# Minibinder mutations against a putative pre-16S rRNA nuclease

Target, a bacterial putative pre-16S rRNA nuclease: MPAPGNRRAHGIHPRRSARLPGGPPGPSVRVLGVDFGLRHLGIAVSDETAMLATPLRVLRIASVREAPEAVTDAAEKAGAGSIVVGVPLGLEGEERRKEVRRVERFAHALRKRSGLEVFLVDESLSTREAGRQGHAQAAAVILQRWLDRPRTSKGAKA

Starting design, a 66-residue minibinder: QSPRERRQLIQRELKERIKALARRFKDNPKLQREVRRLNREFLESMASGKFDPDEFRRRLDRLERQ

The two are predicted to dock like this:
């Protein structure tokens, strides 16, 4: 049974299920942006008002199976309340299906490990050019595009 | 100093100026939208390798006069 005291089921507990629509935003509105790759994870973070994205770092991983834990740790250290992950659009056919499935498995594992909302957004690979350093910049572009979207497309579909 | 190092210093300067504008305009939705768009284009230019510092410097100068 892994879920010990991290449930926050005590005392002055936050409003996880008591968040009121239209009320003030919670203390952490930071959003983490992720450019998911097989060997490298690009990480970006928003400011505390969720308006500007900034590249943060690139995480090296030995395998994709390490990615959920690595991203969860980064989100915790950044104080992020949600995560955005890019899905590559530039692939077609079987390669696209493989990549989408891989990103979806990563997102599923990430939701379970972090307890955070994880949003998948379509992203064009043509915006990423340079080697390892490009991963963090790509993550920041992904995140900034998410932050620029109208509120109705990010949270609740009407 | 190499041209690469000078460009990195300029990028750092521009990033800080963008952050300052976002804080300054936090209660002005129109100007906030312009700062977000500027930041997005700044990030996209760096990601594509087509960063032009003079263009962004001019855009920042204009917004800072608001």
């Amino acid at each position: 049974m892994p879920a010990p005291g991290n449930r926050r089921a005590h005392g002055i507990h936050p409003r996880r299920s008591a968040r009121l629509p239209g009320g003030p935003p919670g203390p952490s509105v930071r959003v983490l942006g992720v450019d998911f790759g097989l060997r490298h994870l690009g990480i970006a973070v928003s400011d505390e008002t969720a308006m500007l994205a900034t590249p943060l770092r690139v995480l090296r991983i030995a395998s994709v199976r390490e990615a959920p834990e690595a991203v969860t740790d980064a989100a915790e250290k950044a104080g992020a309340g949600s995560i955005v992950v890019g899905v590559p659009l530039g692939l077609e056919g079987e390669e696209r299906r493989k990549e989408v499935r891989r990103v979806e498995r990563f997102a599923h594992a990430l939701r379970k490990r972090s307890g955070l909302e994880v949003f998948l957004v379509d992203e064009s690979l043509s915006t990423r050019e340079a080697g390892r350093q490009g991963h963090a910049q790509a993550a920041a572009v992904i995140l900034q595009r998410w932050l620029d979207r109208p509120r109705t497309s990010k949270g609740a579909k009407a | 100093q190499s041209p690469r190092e000078r460009r990195q210093l300029i990028q750092r300067e521009l990033k800080e100026r963008i952050k300052a504008l976002a804080r300054r305009f936090k209660d002005n939705p129109k100007l906030q939208r312009e700062v977000r768009r500027l930041n997005r284009e700044f990030l996209e230019s760096m990601a594509s390798g087509k960063f032009d510092p003079d263009e962004f410097r001019r855009r920042l100068d204009r917004l800072e006069r608001q």

## The site

The site combined a loop and short strand of the target, M51 to P55, with a helical surface that included Q137, A140, V141, Q144, R145 and D148. All structures and binding outcomes described here came from computational prediction, and none was measured.

In the starting design, binder helix 1 set I18 and A22 against target L52, and K15 against target T54. Helix 2 crossed the site. Its Q32 and R36 lay against target M51, while N39 touched target L52 and hydrogen-bonded to Q144 and the A53 backbone. Further along, binder R40 and E44 formed salt bridges with target D148 and R145 respectively, L43 sat between the target's strand and helix, and A47 reached target Q137.

## Helix 2 opposite the target's charged residues

The first mutant combined Q32L and R40P. Of the two, the starting design and this mutant, the better predicted binder was the starting design, by far. Binder Q32 had rested on target M51, and R40 had lain along target Q144 while pairing with D148. The mutant could not be placed reliably on the target. Proline lacks a backbone amide hydrogen and may have distorted helix 2, although the mutations were not tested separately.

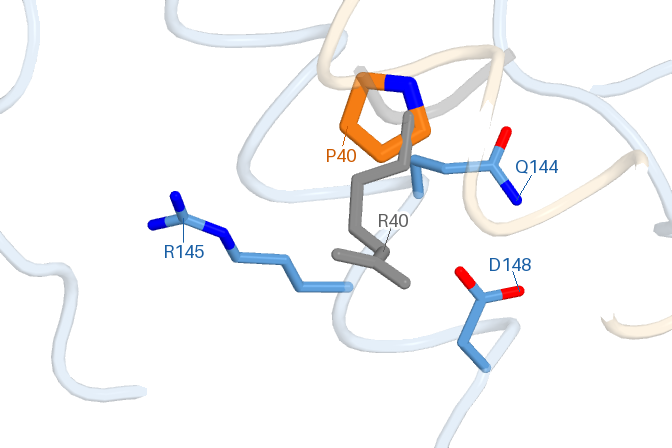
R40P near target Q144, R145 and D148, with the old side chain in gray, the new one in orange and target residues in blue. These views use one predicted model apiece and draw its polar contacts as dashes; the description keeps to bonds found in a majority of the models.

A22E and E44Y came next, and relative to the running best they were predicted to bind far worse. Binder A22 had touched target L52, while E44 had met target V141 and paired with R145. No dependable binding arrangement emerged for the mutant. A charge beside a leucine, or a bulky ring in place of a salt bridge, could each have been responsible.

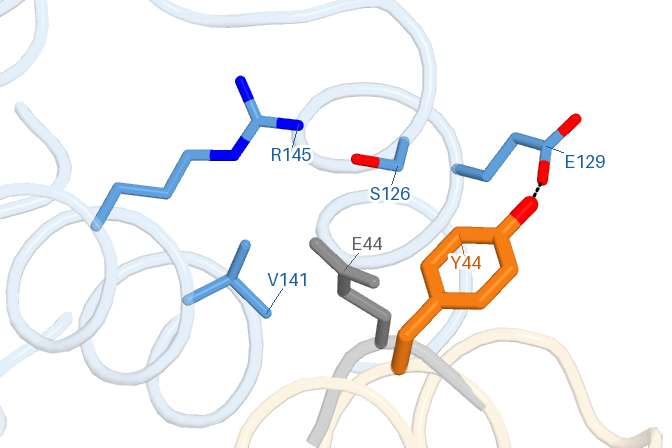
E44Y with target S126, E129, V141 and R145.

## Helix 1 and the target strand

In predicted binding, the R12A mutant was essentially unchanged. Neither arginine nor alanine at this helix 1 position made a consistent contact with the target, which probably explains why the long, charged side chain was dispensable. The mutation was not kept.

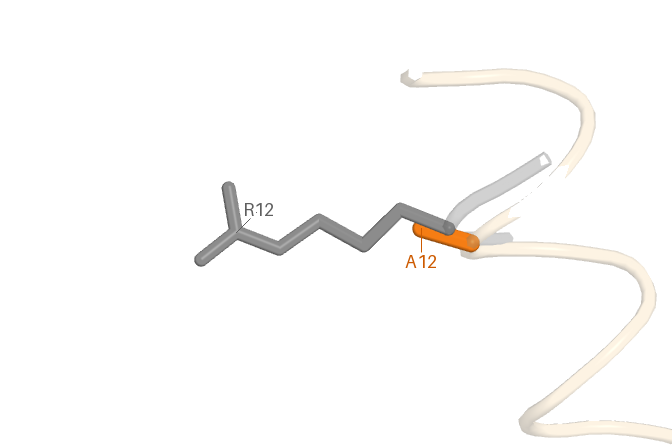
R12A, with no target residue near enough to be drawn.

Applied to this binder, K19Q was predicted to be about neutral. The lysine had only grazed target L52 and T54, whereas the glutamine hydrogen-bonded to T54. Meanwhile binder K15 lost its contact with that threonine, so the gain and loss may have cancelled. The starting design remained the running best.

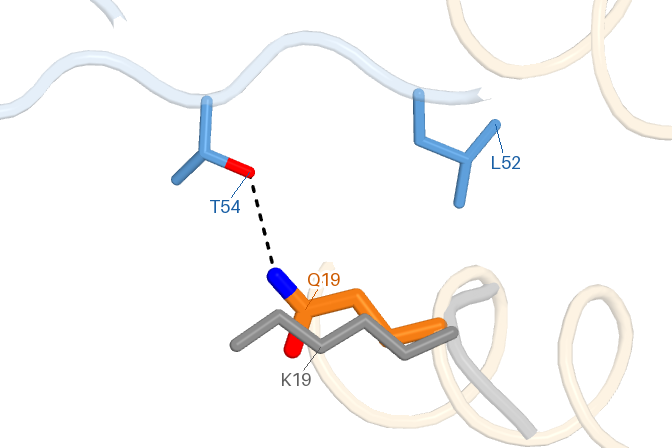
K19Q with target L52 and T54.

## The binding face of helix 2

Between the running best and the L43Q mutant, the prediction strongly favored the running best. Binder L43 had nestled among target A53, P55, A140 and Q144, and with glutamine there the model found no convincing placement for the binder. This patch is largely nonpolar, so an amide would probably give up its hydrogen bonds to water for little return.

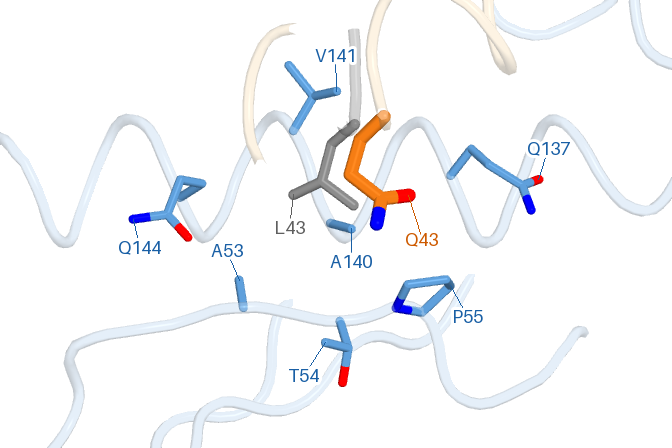
L43Q among target residues including A53, P55, A140 and Q144.

Relative to the running best, R40L was predicted to bind better. The arginine had contacted target Q144 and paired with D148, while the leucine lay across V141, Q144 and R145. Binder R36 now settled against target D148, and A47 lost a backbone hydrogen bond to target E129. Covering the valine and the nonpolar stems of its neighbors apparently suited position 40 better than a salt bridge did. R40L was carried forward.

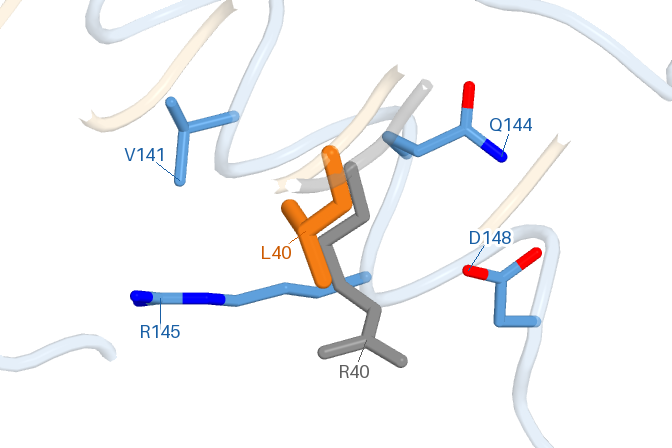
R40L with target V141, Q144, R145 and D148.

With N39T and A47V together, modelled binding was severely impaired. Binder T39 still touched target L52 and Q144, but lacked the asparagine's hydrogen bonds to Q144 and the A53 backbone. Where A47 had only brushed the target, V47 met R128 and Q137 and restored the backbone bond to E129. Binder L40 also lost target V141. The missing hydrogen bonds at position 39 were a plausible cause, though the valine may have contributed by shifting the helix. Neither mutation was kept.

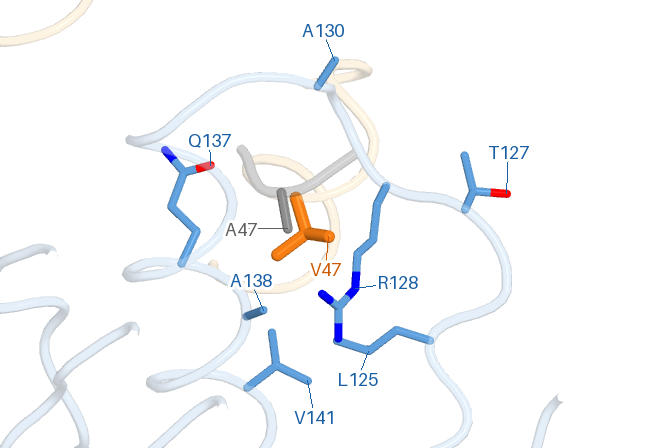
A47V near target residues including R128, A130, Q137 and V141.

R36K was predicted to be roughly neutral for binding the target. Like the arginine, the lysine lay against target M51 and D148, but it did not form the salt bridge that R36 by then made with D148. Binder I18 also slipped off target L52. Keeping a long, positive side chain here seemed to be enough, and the running best retained R36.

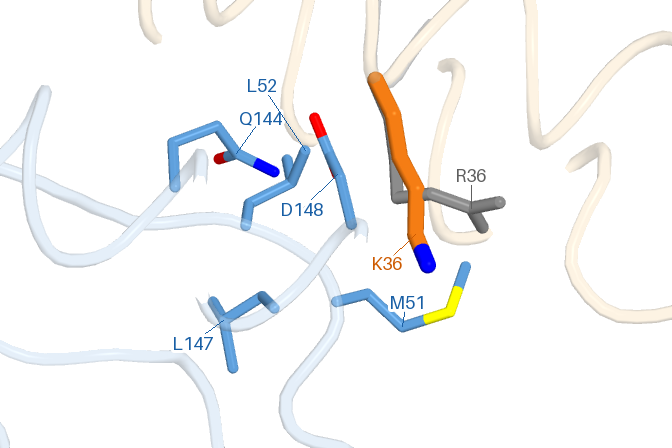
R36K with target M51, L52, Q144, L147 and D148.

Of the running best and the L40H mutant, the running best was by far the stronger predicted binder. The histidine kept the leucine's contacts with target Q144 and R145 and added a hydrogen bond to D148, but it no longer reached V141. Binder R36 also stopped resting on target D148. The new polar interaction appeared to be a poor exchange for the leucine's nonpolar fit, and L40 stayed.

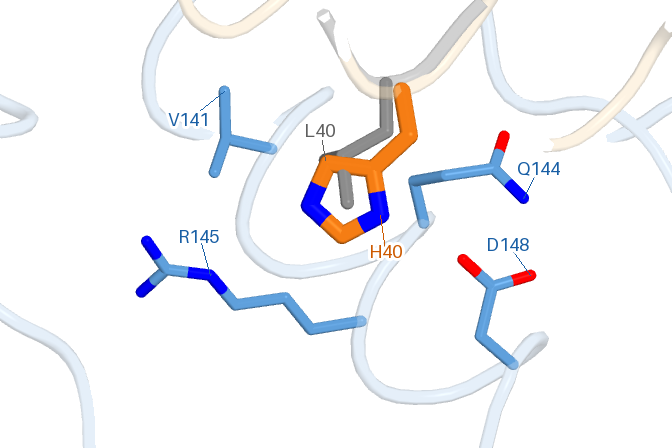
L40H with target V141, Q144, R145 and D148.

The pair L43F and M46I was expected to bind better than the running best. Binder F43 retained the leucine's contacts with target P55 and A140 but not Q144, and I46 rested on target Q137 as the methionine had. These contacts did not explain the gain. A broad ring and a less flexible side chain might have fitted the surface more closely, but neither could be credited alone. Both joined R40L in the running best.

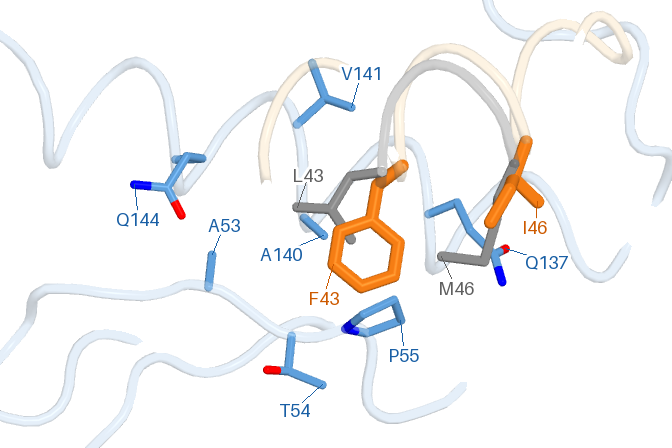
L43F and M46I with target residues including P55, Q137, A140 and Q144.

## From the target's loop to its helix

For the I18W mutant, computed binding was greatly impaired. On binder helix 1, I18 had sat against target L52, whereas the tryptophan hardly reached it, and binder K19 lost its contact with L52 too. The large ring probably could not fit where the compact isoleucine had. I18 was retained.

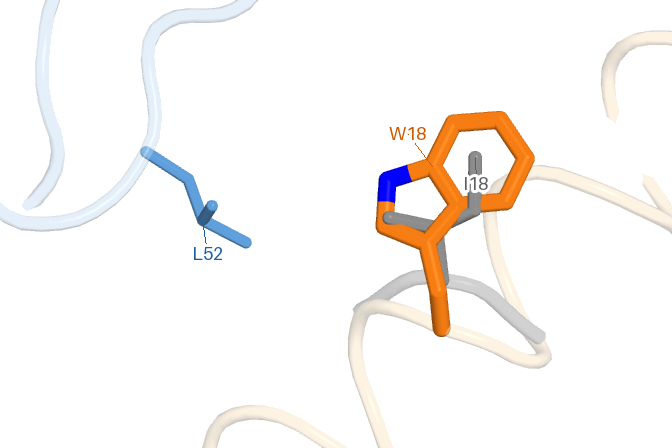
I18W beside target L52.

Applied together, R36L and A47H were predicted to be highly detrimental. Binder R36 had spanned target M51 and D148, forming a salt bridge with the latter, and A47 had touched target Q137. The mutant's position on the target was too uncertain to assign contacts. Since lysine had been tolerated without that salt bridge, likelier causes were the loss of length or charge at position 36, or crowding at 47. The pair was dropped.

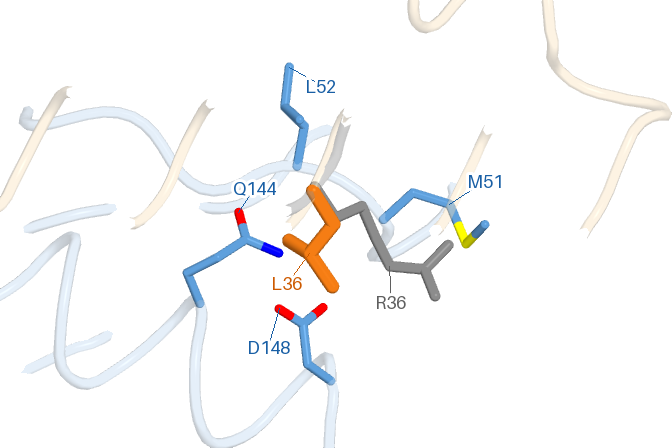
R36L overlaid on the earlier design's pose, with target M51, L52, Q144 and D148.

When L40A was compared with the running best, the better predicted binder was the running best. Alanine touched only target Q144, giving up the leucine's reach to V141 and R145. Elsewhere, binder F43 gained target Q137 and binder I18 lost target L52. Together with the arginine and histidine results, this suggested that position 40 needed size as well as nonpolar character.

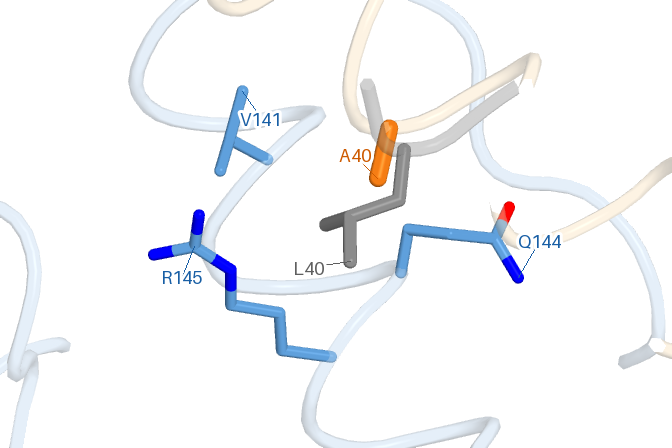
L40A with target V141, Q144 and R145.

Relative to the running best, F43Y was modelled as binding better. The tyrosine kept the ring's contacts with target P55 and A140 and extended to Q137. No hydrogen bond was seen for its hydroxyl, so the benefit may have come from a fuller fit at the polar rim of the patch. Unlike glutamine, tyrosine offered a polar tip while keeping a broad nonpolar surface. It was carried forward.

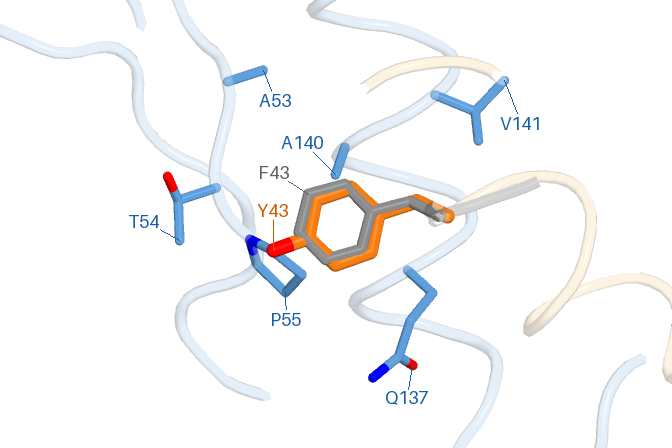
F43Y with target A53, T54, P55, Q137, A140 and V141.

## Around target L52 and out to helix 3

In the V35H mutant, predicted binding was impaired. On helix 2, V35 had only skimmed target L52. The histidine made fuller contact, but binder I18 and A22 came away from L52, and Q32 from target M51. The larger side chain may have propped the binder off the loop, and it was not kept.

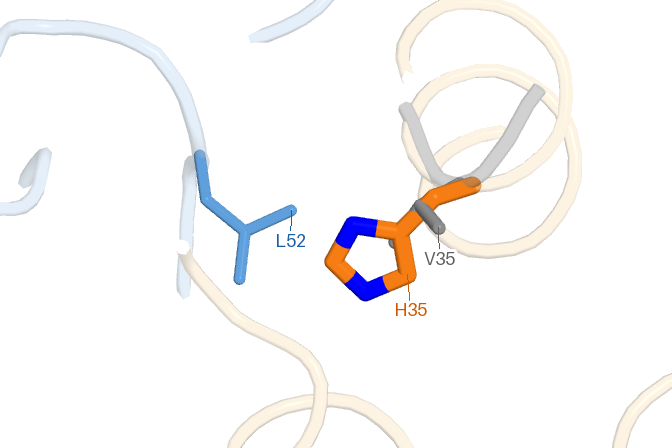
V35H beside target L52.

The combination of A22N and N39I was predicted to be very harmful to binding. Both new side chains still touched target L52, and I39 met Q144, but isoleucine could not reproduce the hydrogen bonds to Q144 and the A53 backbone. Binder I18 and Q32 lost their contacts with the target loop, although Y43 gained a hydrogen bond to the target A53 backbone and E44 reached target V141. The result again pointed to N39, without isolating it, and the running best stood.

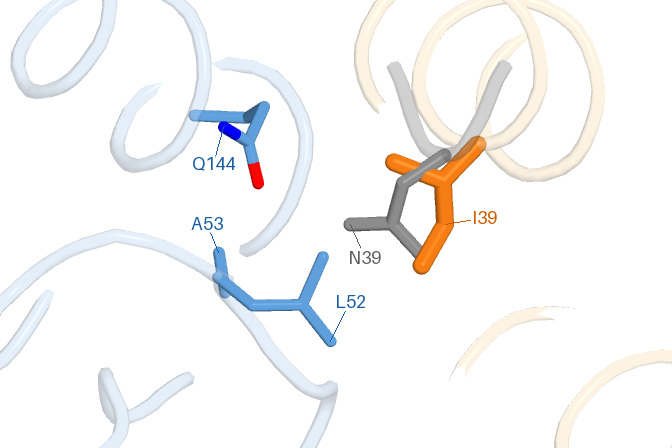
N39I with target L52, A53 and Q144.

Of the running best and the R57Y mutant, neither was the clearly better predicted binder. Position 57 lay on binder helix 3, where neither arginine nor tyrosine had a lasting contact with the target. The mutation was not adopted.

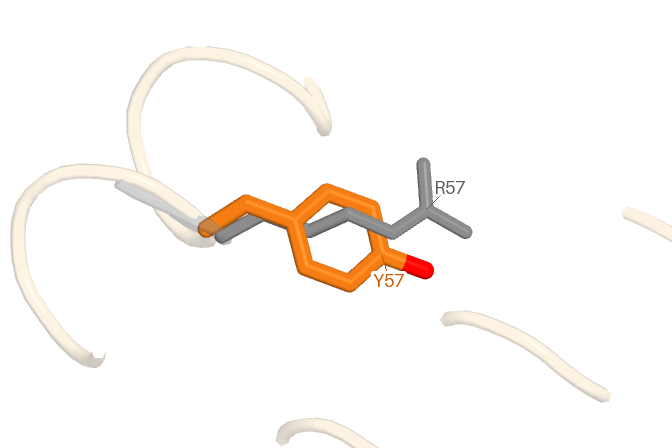
R57Y, with no target residue within drawing range.

## The whole interface

The best design overall carried R40L, M46I and L43Y, the last reached by way of phenylalanine. It was predicted to bind far better than the starting design, and its interface was modelled with confidence.

Final sequence: QSPRERRQLIQRELKERIKALARRFKDNPKLQREVRRLNLEFYESIASGKFDPDEFRRRLDRLERQ

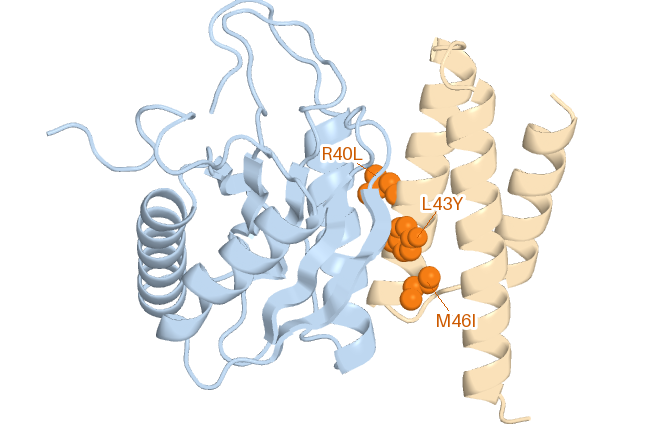
The final complex, with the target in pale blue, the binder in pale orange and side chains that differ from the start as orange spheres.

The predictions favored a binder that laid substantial nonpolar surface from helix 2 against the target. At binder position 40, leucine across target V141, Q144 and R145 did better than arginine, histidine or alanine. At position 43, over target P55 and A140, tyrosine was preferred to phenylalanine, and glutamine fared far worse than leucine. Isoleucine at 46 was compatible with target Q137, though its own contribution was never separated.

Around that core, the predictions favored keeping a long, positive side chain at binder position 36 near target D148. They probably also favored N39 for its hydrogen bonds to target Q144 and the A53 backbone, although that evidence came only from double mutants. Beside target L52, compact aliphatic residues at binder positions 18 and 35 were preferred to the larger rings tried. The changes to avoid, on these predictions, were crowding that loop, giving up nonpolar surface at 40 or 43, and probably putting proline into helix 2.